Designing an antibody Fv against a phage gp6-like head-tail connector protein

A surface that mixes charged and nonpolar groups poses a chemical problem: a binder must cover the nonpolar parts without stranding the charges away from water. The largely helical site on the phage gp6-like head-tail connector protein was such a surface, with arginine and glutamate among leucine, valine, alanine and glycine. All structures and outcomes here were computed, and none came from an assay.

Target sequence: MIQEIKDYLRIDDDADMGLEGIIQRGKKYLSRLTGTTLNFEEEDLPQQLLFDYCRYTINNSLEYFETNFATDILMLQLQEGVKACENESEA

Starting Fv: VH: QVQLVQSGAEVKKPGSSVKVSCKTSGGTFTNYWINWVRQAPGQGPEWMGRVFTEDGYTNYAQKFQGRITITADKSTSTAYMELSSLTSEDTAIYYCARSIILGGIFLFLYWGQGTLVTVSS VL: QSVLTQPPSASGTPGQRVTISCSGSSSNIGLDRLNWYQHLPGTAPKLLMSSVINRPSGVPARFSGSKSGTSASLAISGLRSEDEADYYCASSEGVLSPVVFGGGTKLTVL

Computed backbone of the complex, before any changes:
Amino acid sequence: MIQEIKDYLRIDDDADMGLEGIIQRGKKYLSRLTGTTLNFEEEDLPQQLLFDYCRYTINNSLEYFETNFATDILMLQLQEGVKACENESEA
Amino acid sequence: QVQLVQSGAEVKKPGSSVKVSCKTSGGTFTNYWINWVRQAPGQGPEWMGRVFTEDGYTNYAQKFQGRITITADKSTSTAYMELSSLTSEDTAIYYCARSIILGGIFLFLYWGQGTLVTVSS
Amino acid sequence: QSVLTQPPSASGTPGQRVTISCSGSSSNIGLDRLNWYQHLPGTAPKLLMSSVINRPSGVPARFSGSKSGTSASLAISGLRSEDEADYYCASSEGVLSPVVFGGGTKLTVL
């Protein structure tokens, strides 16, 4: 995960001192927006949104993230909401 | 089946505080939002705030900012809503709701039974 | 902050079709961001409809939803005395935004 994010962001190994914290905040933020446990390792949409969250944070642009990715966030919320409805009705 | 069980009715004096509990049973507590909604006599429902049970992150309605505190205790699967500086206008039934996000907004799937809070002088 | 406006009351006789409106905005109803709740006195509110048209499992098929522009409608066909309740629409501008409820519609079955 960390190395994949460094590669995406074009960050050298020596520039990693805030990145783990940024990743954890990104995971919490996206989990709050969907109300679910997300699979950042195996699912493309959660992973891509996390990578872009990290990019926006590092570039001091995080205030624009939700607006610029609103469609992707809505799609993630829809797929996760459908899963959550199916789990609740089957319980 | 998921159930939300709230604490019992309370009678309070103006100026005091109330803390209502909301226990989740029969399902997973963490990674859900618990929203709090109240309904005063003759009024529609009024959203008060919410907590994300995984990390305790909250949003509060502006009307209650400064006198509401919403928390989540993962060890007991219980959410709490505390409202301070009570007035007679806070007399209402208080509900917690286990919520999912569908289509970018909250859907309140399961509601607690409600807690009547009466504020009288 | 968006306001959801409902008529304060509605009525019908058993077997009739009745509709309850909810007026909102392009940023909520226009994006299908509207849920309906039924509140029978003495009970907890119950989810009735989601995303304007979706009917959860266990809700009778005589309940349906629609929209036109920034106004949504809940329709009840084959009206029954047990449908006498308060009906609320609800929405928000987004997940981290406040939840807004309509003022509610008291449905009386004559």
């Amino acid at each position: 995960m960390i190395q994949e994010i460094k590669d995406y962001l074009r960050i050298d190994d020596d520039a990693d001192m805030g990145l783990e914290g940024i990743i954890q905040r990104g995971k919490k933020y996206l989990s709050r927006l969907t109300g679910t446990t997300l699979n950042f390792e195996e699912e493309d949409l959660p992973q891509q949104l996390l990578f872009d969250y990290c990019r926006y944070t590092i570039n001091n642009s995080l205030e624009y993230f939700e607006t610029n990715f609103a469609t992707d966030i809505l799609m993630l919320q829809l797929q996760e909401g459908v899963k959550a409805c199916e789990n609740e009705s089957e319980a | 089946q998921v159930q939300l069980v709230q604490s019992g009715a309370e009678v309070k004096k103006p100026g005091s505080s109330v803390k209502v509990s909301c226990k989740t049973s029969g399902g997973t507590f963490t990674n859900y939002w618990i929203n709090w909604v109240r309904q005063a006599p003759g009024q529609g429902p009024e959203w008060m705030g919410r907590v994300f049970t995984e990390d305790g992150y909250t949003n509060y309605a502006q009307k209650f900012q400064g006198r509401i505190t919403i928390t989540a205790d993962k060890s007991t699967s219980t959410a709490y809503m505390e409202l301070s500086s009570l007035t007679s206008e806070d007399t209402a039934i208080y509900y917690c709701a286990r919520s999912i996000i569908l289509g970018g907004i909250f859907l309140f799937l399961y509601w607690g039974q409600g807690t009547l809070v009466t504020v009288s002088s | 902050q968006s306001v959801l406006t409902q008529p304060p009351s509605a009525s019908g006789t058993p077997g009739q079709r009745v509709t309850i409106s909810c007026s909102g905005s392009s940023s909520n109803i226009g994006l299908d961001r509207l849920n309906w709740y039924q509140h029978l006195p003495g009970t907890a509110p119950k989810l009735l409809m989601s995303s304007v048209i979706n009917r959860p499992s266990g809700v009778p098929a005589r309940f349906s939803g629609s929209k036109s522009g920034t106004s949504a409608s809940l329709a009840i066909s084959g009206l029954r005395s047990e449908d006498e309740a308060d009906y609320y629409c609800a929405s928000s501008e987004g997940v981290l935004s406040p939840v807004v409820f309509g003022g509610g519609t008291k449905l009386t079955v004559l």

HC and LC denote the binder's heavy and light chains, numbered sequentially along each, and residues without these labels belong to the target. Each mutant was compared with the template, meaning the best design up to that point, initially the starting Fv.

Mutant 1. HC F52L/LC L96K changed two loops. HC F52, in CDR-H2, had rested against S31, R32 and G35, while LC L96, in CDR-L3, had touched L33. With these changes, the predicted association with the target deteriorated sharply, and the template was retained. No reliable pose emerged. Losing an aromatic face and putting a charge beside a leucine could each have contributed.

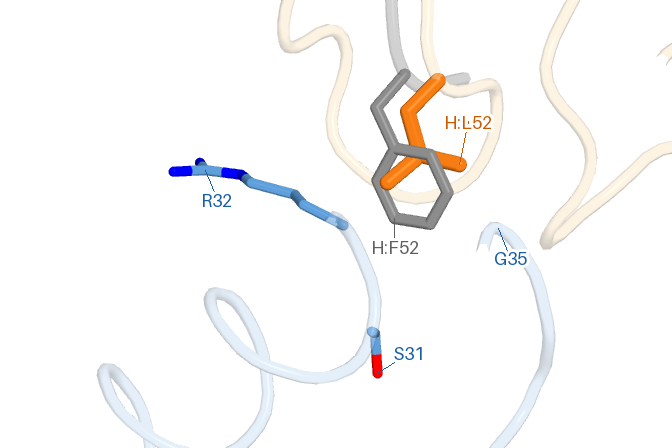
HC F52L near S31, R32 and G35, with the old side chain gray, the new one orange and target residues blue. In every panel, a dashed line is a polar contact in that particular model; the description keeps to bonds found in a majority of the models.

Mutant 2. HC F52R/G103N replaced the same ring and a CDR-H3 glycine that had only grazed L74. In this event, affinity would probably decrease greatly, according to the model. The mutant could not be placed with confidence. Arginine may have repelled R32, and asparagine may have restricted the loop, but the two effects were not separated.

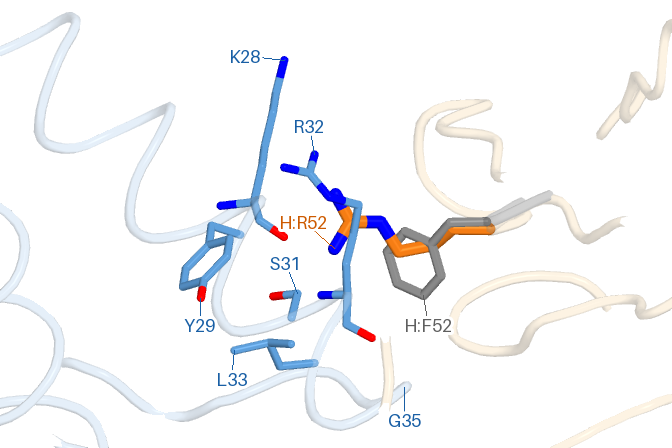
HC F52R laid onto the template's pose, near K28, S31, R32 and G35.

Mutant 3. HC D55F replaced the CDR-H2 aspartate that had formed a salt bridge with R32. Once this change was made, the binder was predicted to bind far more loosely. Its position on the target was uncertain. Phenylalanine has no charge to offer arginine, so the missing ion pair was the likely cause.

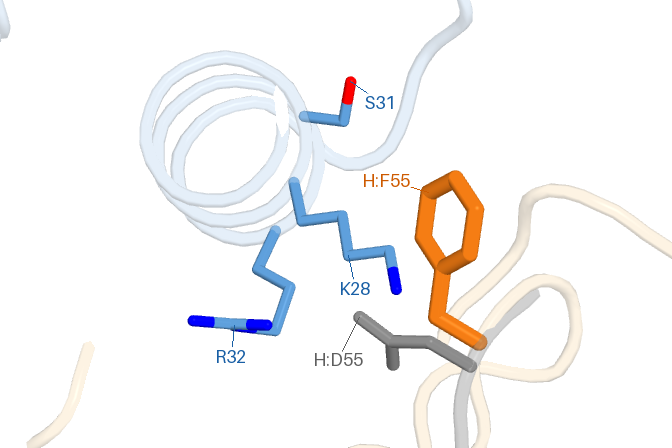
HC D55F superimposed on the template's pose, with K28, S31 and R32.

Mutant 4. HC W33R changed a CDR-H1 tryptophan that had both lain against R32 and hydrogen-bonded to its backbone. Following this change, the modelled binder bound more weakly, and it had no dependable pose. Arginine can also donate hydrogen bonds, but it probably made a poor substitute for a rigid, neutral ring next to another arginine.

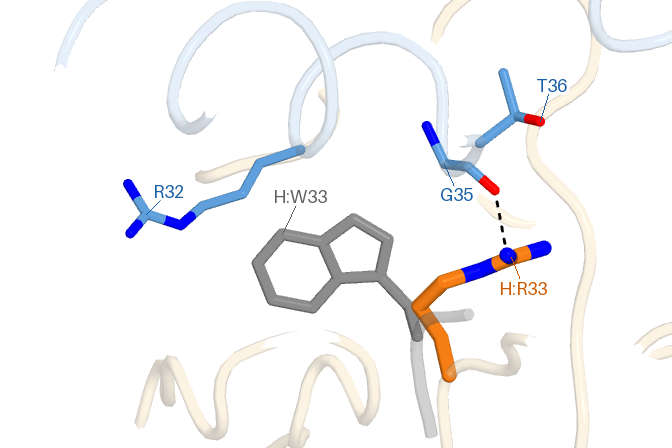
HC W33R beside R32, G35 and T36.

Mutant 5. HC L102R changed a CDR-H3 leucine that had covered G81 and V82. This change was expected to weaken the complex. No new contacts could be trusted. A glycine and a valine side chain offer nothing to balance a charge, so a nonpolar residue presumably suited this patch better.

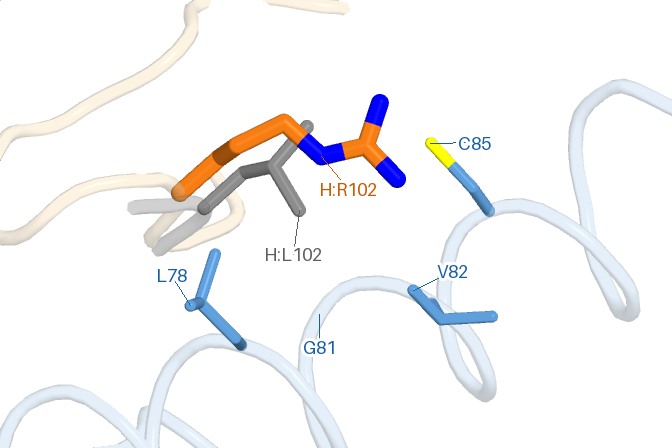
HC L102R with L78, G81, V82 and C85.

Mutant 6. HC F52W/Y57D changed two CDR-H2 rings, the first having touched S31, R32 and G35 and the second R32. Owing to this pair, the computed complex weakened, and its arrangement was left unresolved. Tryptophan may have been too large, or aspartate may have covered R32 less well than tyrosine despite its complementary charge.

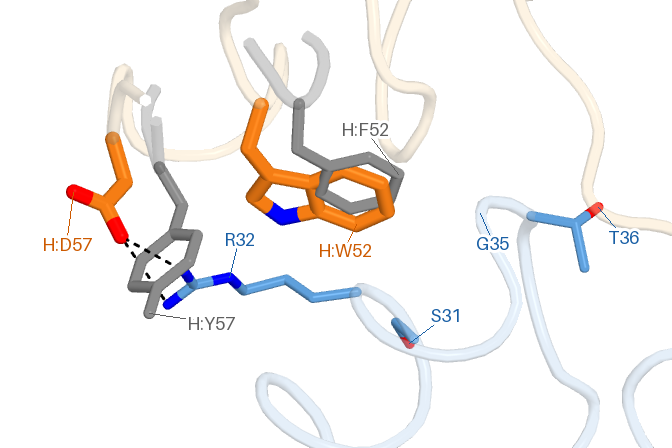
HC F52W/Y57D around S31, R32, G35 and T36.

Mutant 7. LC V95Y enlarged a CDR-L3 residue that had touched L33. With this change, the predicted association seemed to hold, and the template stayed as it was. The tyrosine kept the L33 contact and added a hydrogen bond to E66. HC Q1 reached A91, while HC N31 exchanged its hydrogen bond to T37 for a backbone bond to T36 and a contact with S31. However, E88 lost its hydrogen bond with HC Y32 and its salt bridge with HC R98. Gains and losses apparently cancelled.

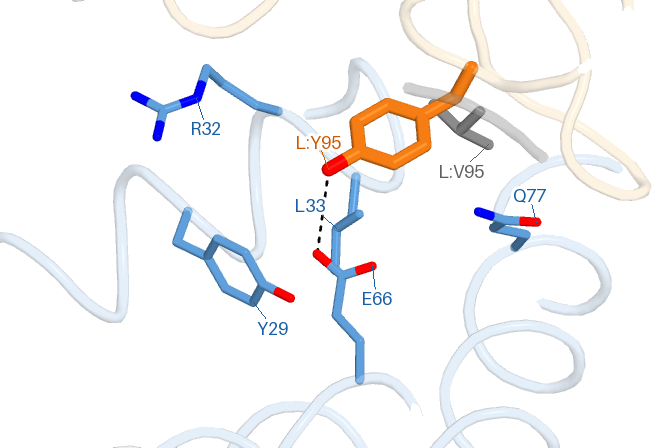
LC V95Y among Y29, R32, L33, E66 and Q77.

Mutant 8. HC D55W put the largest aromatic side chain in place of the aspartate paired with R32. In the event of this change, affinity was predicted to fall steeply. No convincing pose was found. Tryptophan can stack against arginine, but here, as with phenylalanine, a ring seemed unable to replace the negative charge.

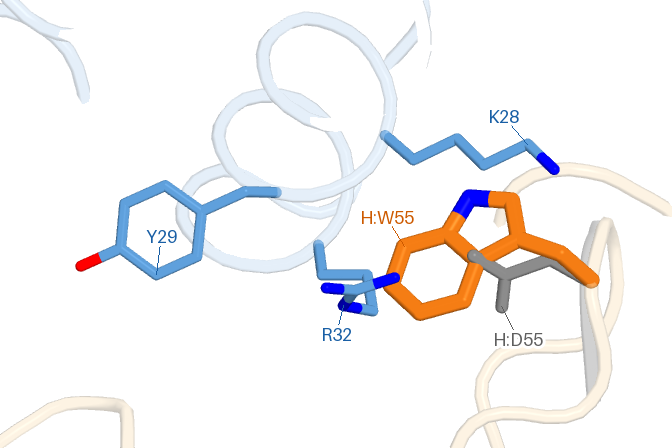
HC D55W laid onto the template's pose, with K28, Y29 and R32.

Mutant 9. HC D55A/Y110R removed the salt bridge partner of R32 and a CDR-H3 tyrosine that had leaned on E88. Once both changes were in place, the binder was expected to hold the target much more loosely. Its pose was unreliable, so no pairing of the new arginine with E88 could be established. The lost aspartate might explain the result, although neither change was tested alone.

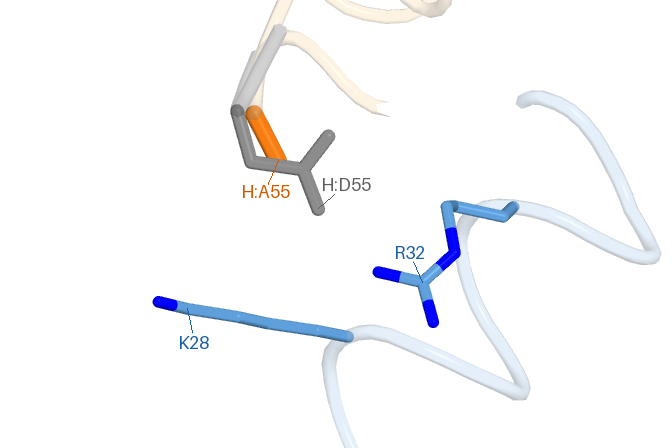
HC D55A overlaid on the template's pose, near K28 and R32.

Mutant 10. HC F52L, now alone, replaced the ring lying over S31, R32 and G35. Following this change, the binder was predicted to bind more weakly, again without a well-defined pose. Leucine is nonpolar but lacks a flat face, which suggested that shape mattered here. The loss was smaller than in mutant 1, so LC L96K had probably added a penalty there.

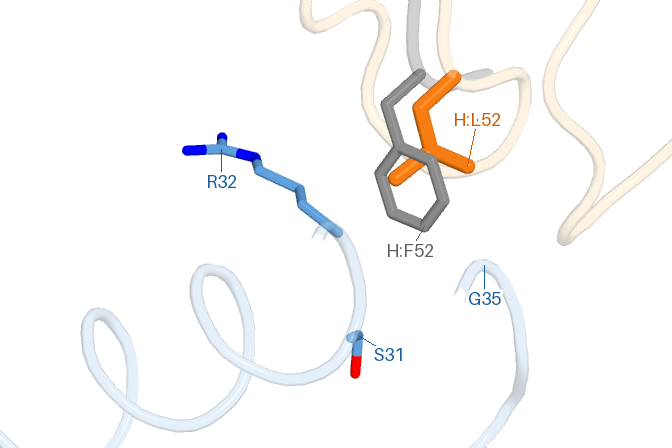
HC F52L against S31, R32 and G35.

Mutant 11. HC D55R reversed the charge of the residue paired with R32. This reversal was expected to weaken the complex severely, and the model settled on no clear placement. Repulsion from R32 and nearby K28 was plausible. Yet every replacement at this position had fared very badly, making loss of the carboxylate the simplest shared explanation.

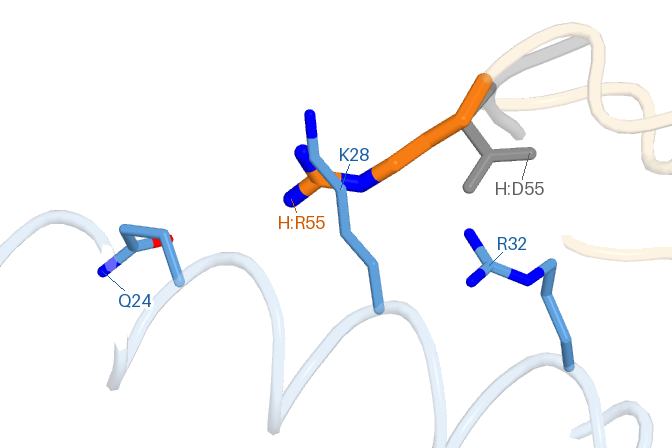
HC D55R laid onto the template's pose, with Q24, K28 and R32.

Mutant 12. HC L109F changed a CDR-H3 leucine that had rested on E88. Owing to this change, the predicted complex strengthened, and the mutant became the template. Phenylalanine kept the E88 contact and also reached C85, although HC I101 lost touch with L33. The larger ring probably covered more of the helix's nonpolar surface.

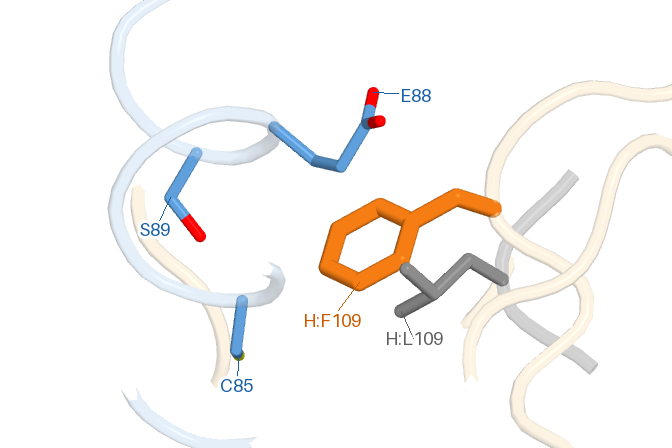
HC L109F next to C85, E88 and S89.

Mutant 13. HC L102I exchanged the leucine over G81 and V82 for its isomer. With this change, the modelled association deteriorated, so the template remained the HC L109F design. Isoleucine touched G81 but not V82, and HC I100 lost C85. A new contact between HC N31 and T37 and a backbone hydrogen bond from HC G104 to Q77 evidently did not compensate. Branching nearer the backbone probably spoiled the fit.

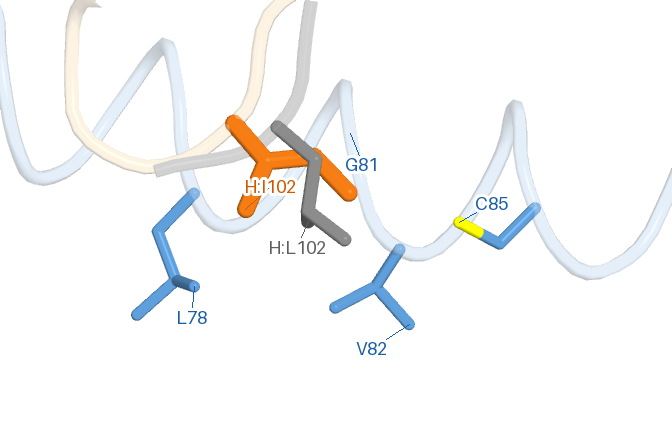
HC L102I with L78, G81, V82 and C85.

Mutant 14. HC F52Q/Y57W replaced the ring over S31, R32 and G35 and enlarged the other CDR-H2 ring touching R32. In this event, a large decrease in affinity was predicted, and the template was kept. No trustworthy contacts were obtained. Flexible, polar glutamine probably lacked the fit of phenylalanine, though the tryptophan's share was unknown.

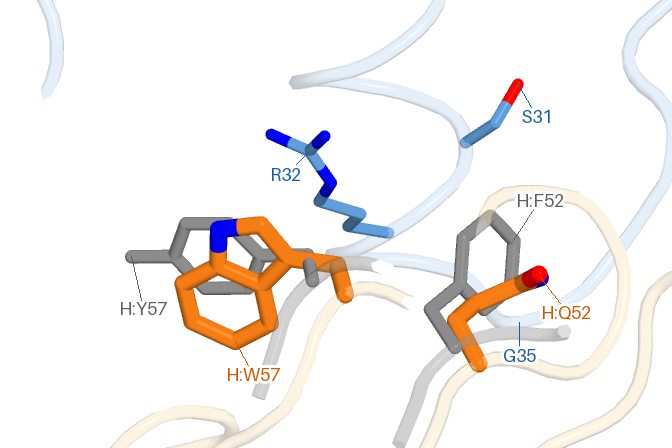
HC F52Q/Y57W near S31, R32 and G35.

Mutant 15. HC F29S/I105V changed residues in CDR-H1 and CDR-H3, neither of which had touched the target consistently. Once these changes were made, the binder was predicted to bind more tightly, and both entered the template. The serine hydrogen-bonded to E88, the valine made no lasting contact, and HC L102 gained L78. A small hydroxyl donor suits a carboxylate, but a shift in CDR-H3 could also have helped, so neither change could be credited alone.

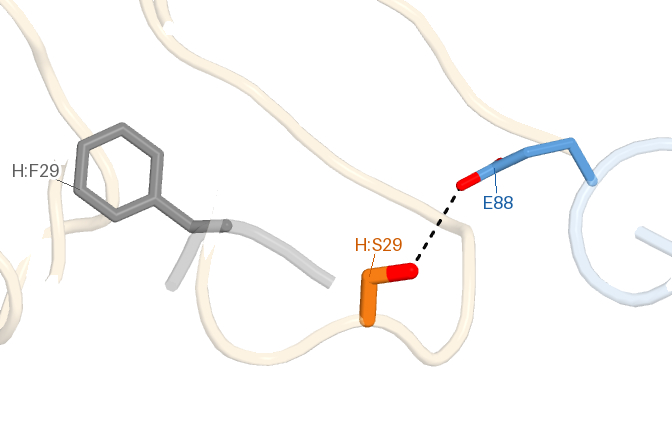
HC F29S and E88, with the previous binder laid onto the new pose.

Mutant 16. HC L102I was tried on the new template, where the leucine had spanned L78, G81 and V82. Following this change, the computed binding was weaker, and leucine was retained. Isoleucine only brushed L78 and G81, and HC I100 lost A84. The same result on two templates suggested that this patch required leucine's shape as well as its nonpolar character.

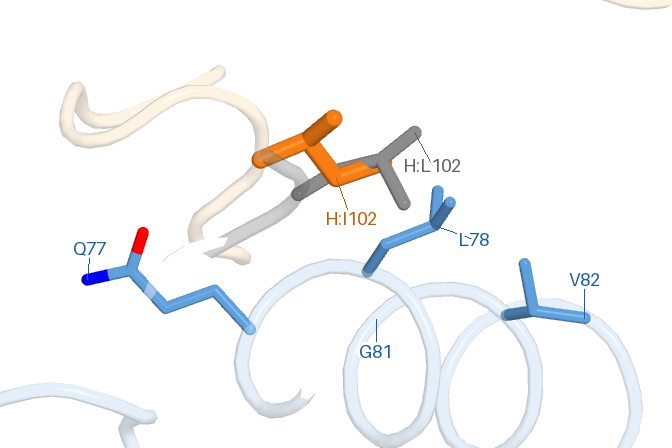
HC L102I beside Q77, L78, G81 and V82.

Mutant 17. HC F106I changed a CDR-H3 residue that had made no persistent contact with the target. This change was expected to strengthen the complex, and it was carried forward. Isoleucine likewise stayed clear of the target, while LC L96 gained a contact with R32. An indirect effect on loop packing was possible, but the contacts did not explain the gain.

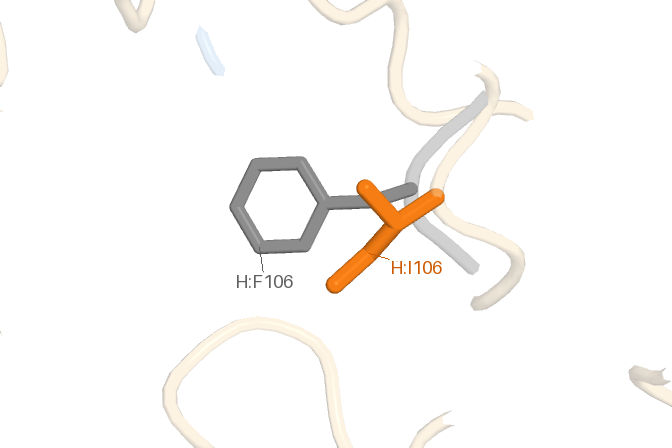
HC F106I, with no target residue close enough to be drawn.

The best design was mutant 17, carrying HC F29S/I105V/F106I/L109F. It was predicted to bind far better than the starting Fv, and its interface was modelled with confidence.

Final Fv: VH: QVQLVQSGAEVKKPGSSVKVSCKTSGGTSTNYWINWVRQAPGQGPEWMGRVFTEDGYTNYAQKFQGRITITADKSTSTAYMELSSLTSEDTAIYYCARSIILGGVILFFYWGQGTLVTVSS VL: QSVLTQPPSASGTPGQRVTISCSGSSSNIGLDRLNWYQHLPGTAPKLLMSSVINRPSGVPARFSGSKSGTSASLAISGLRSEDEADYYCASSEGVLSPVVFGGGTKLTVL

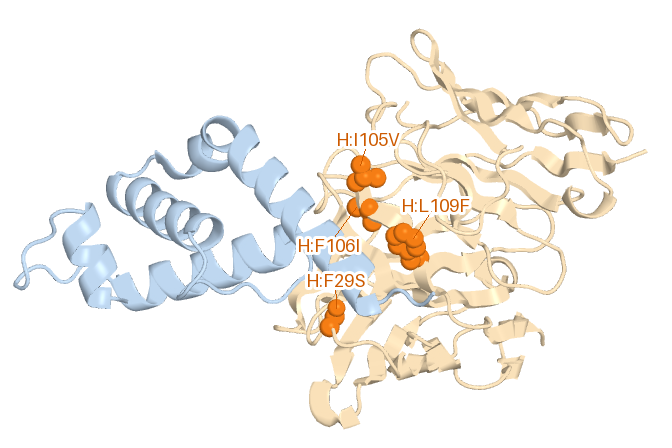
The whole final complex, with the target pale blue, the binder pale orange and the side chains that differ from the start as orange spheres.

Around R32, the predictions favored an acidic partner among aromatic rings. HC D55 supplied the salt bridge, and HC W33, F52 and Y57 supplied the packing. Every mutant that altered this group fared worse, although HC Y57 was never changed alone. Nearby, LC V95 and L96 covered L33, and tyrosine was tolerated at LC 95 without clear benefit.

Along the helix from Q77 to C85, the predictions favored well-fitted nonpolar side chains: leucine at HC 102 over L78, G81 and V82, and phenylalanine at HC 109 on C85. HC I100 and I101 completed this cover, and the backbone of HC G103 and G104 hydrogen-bonded to Q77. In the final model, E88 took a salt bridge from HC R98 and hydrogen bonds from HC S29 and Y110, while HC T30 and N31 bonded to T37. Smaller aliphatic residues at HC 105 and 106 accompanied the gains without steady contacts of their own.

The changes to avoid, according to the predictions, were removing the negative charge at HC 55, replacing the phenylalanine at HC 52, putting arginine close to R32, and adding charge or isoleucine's branching at HC 102.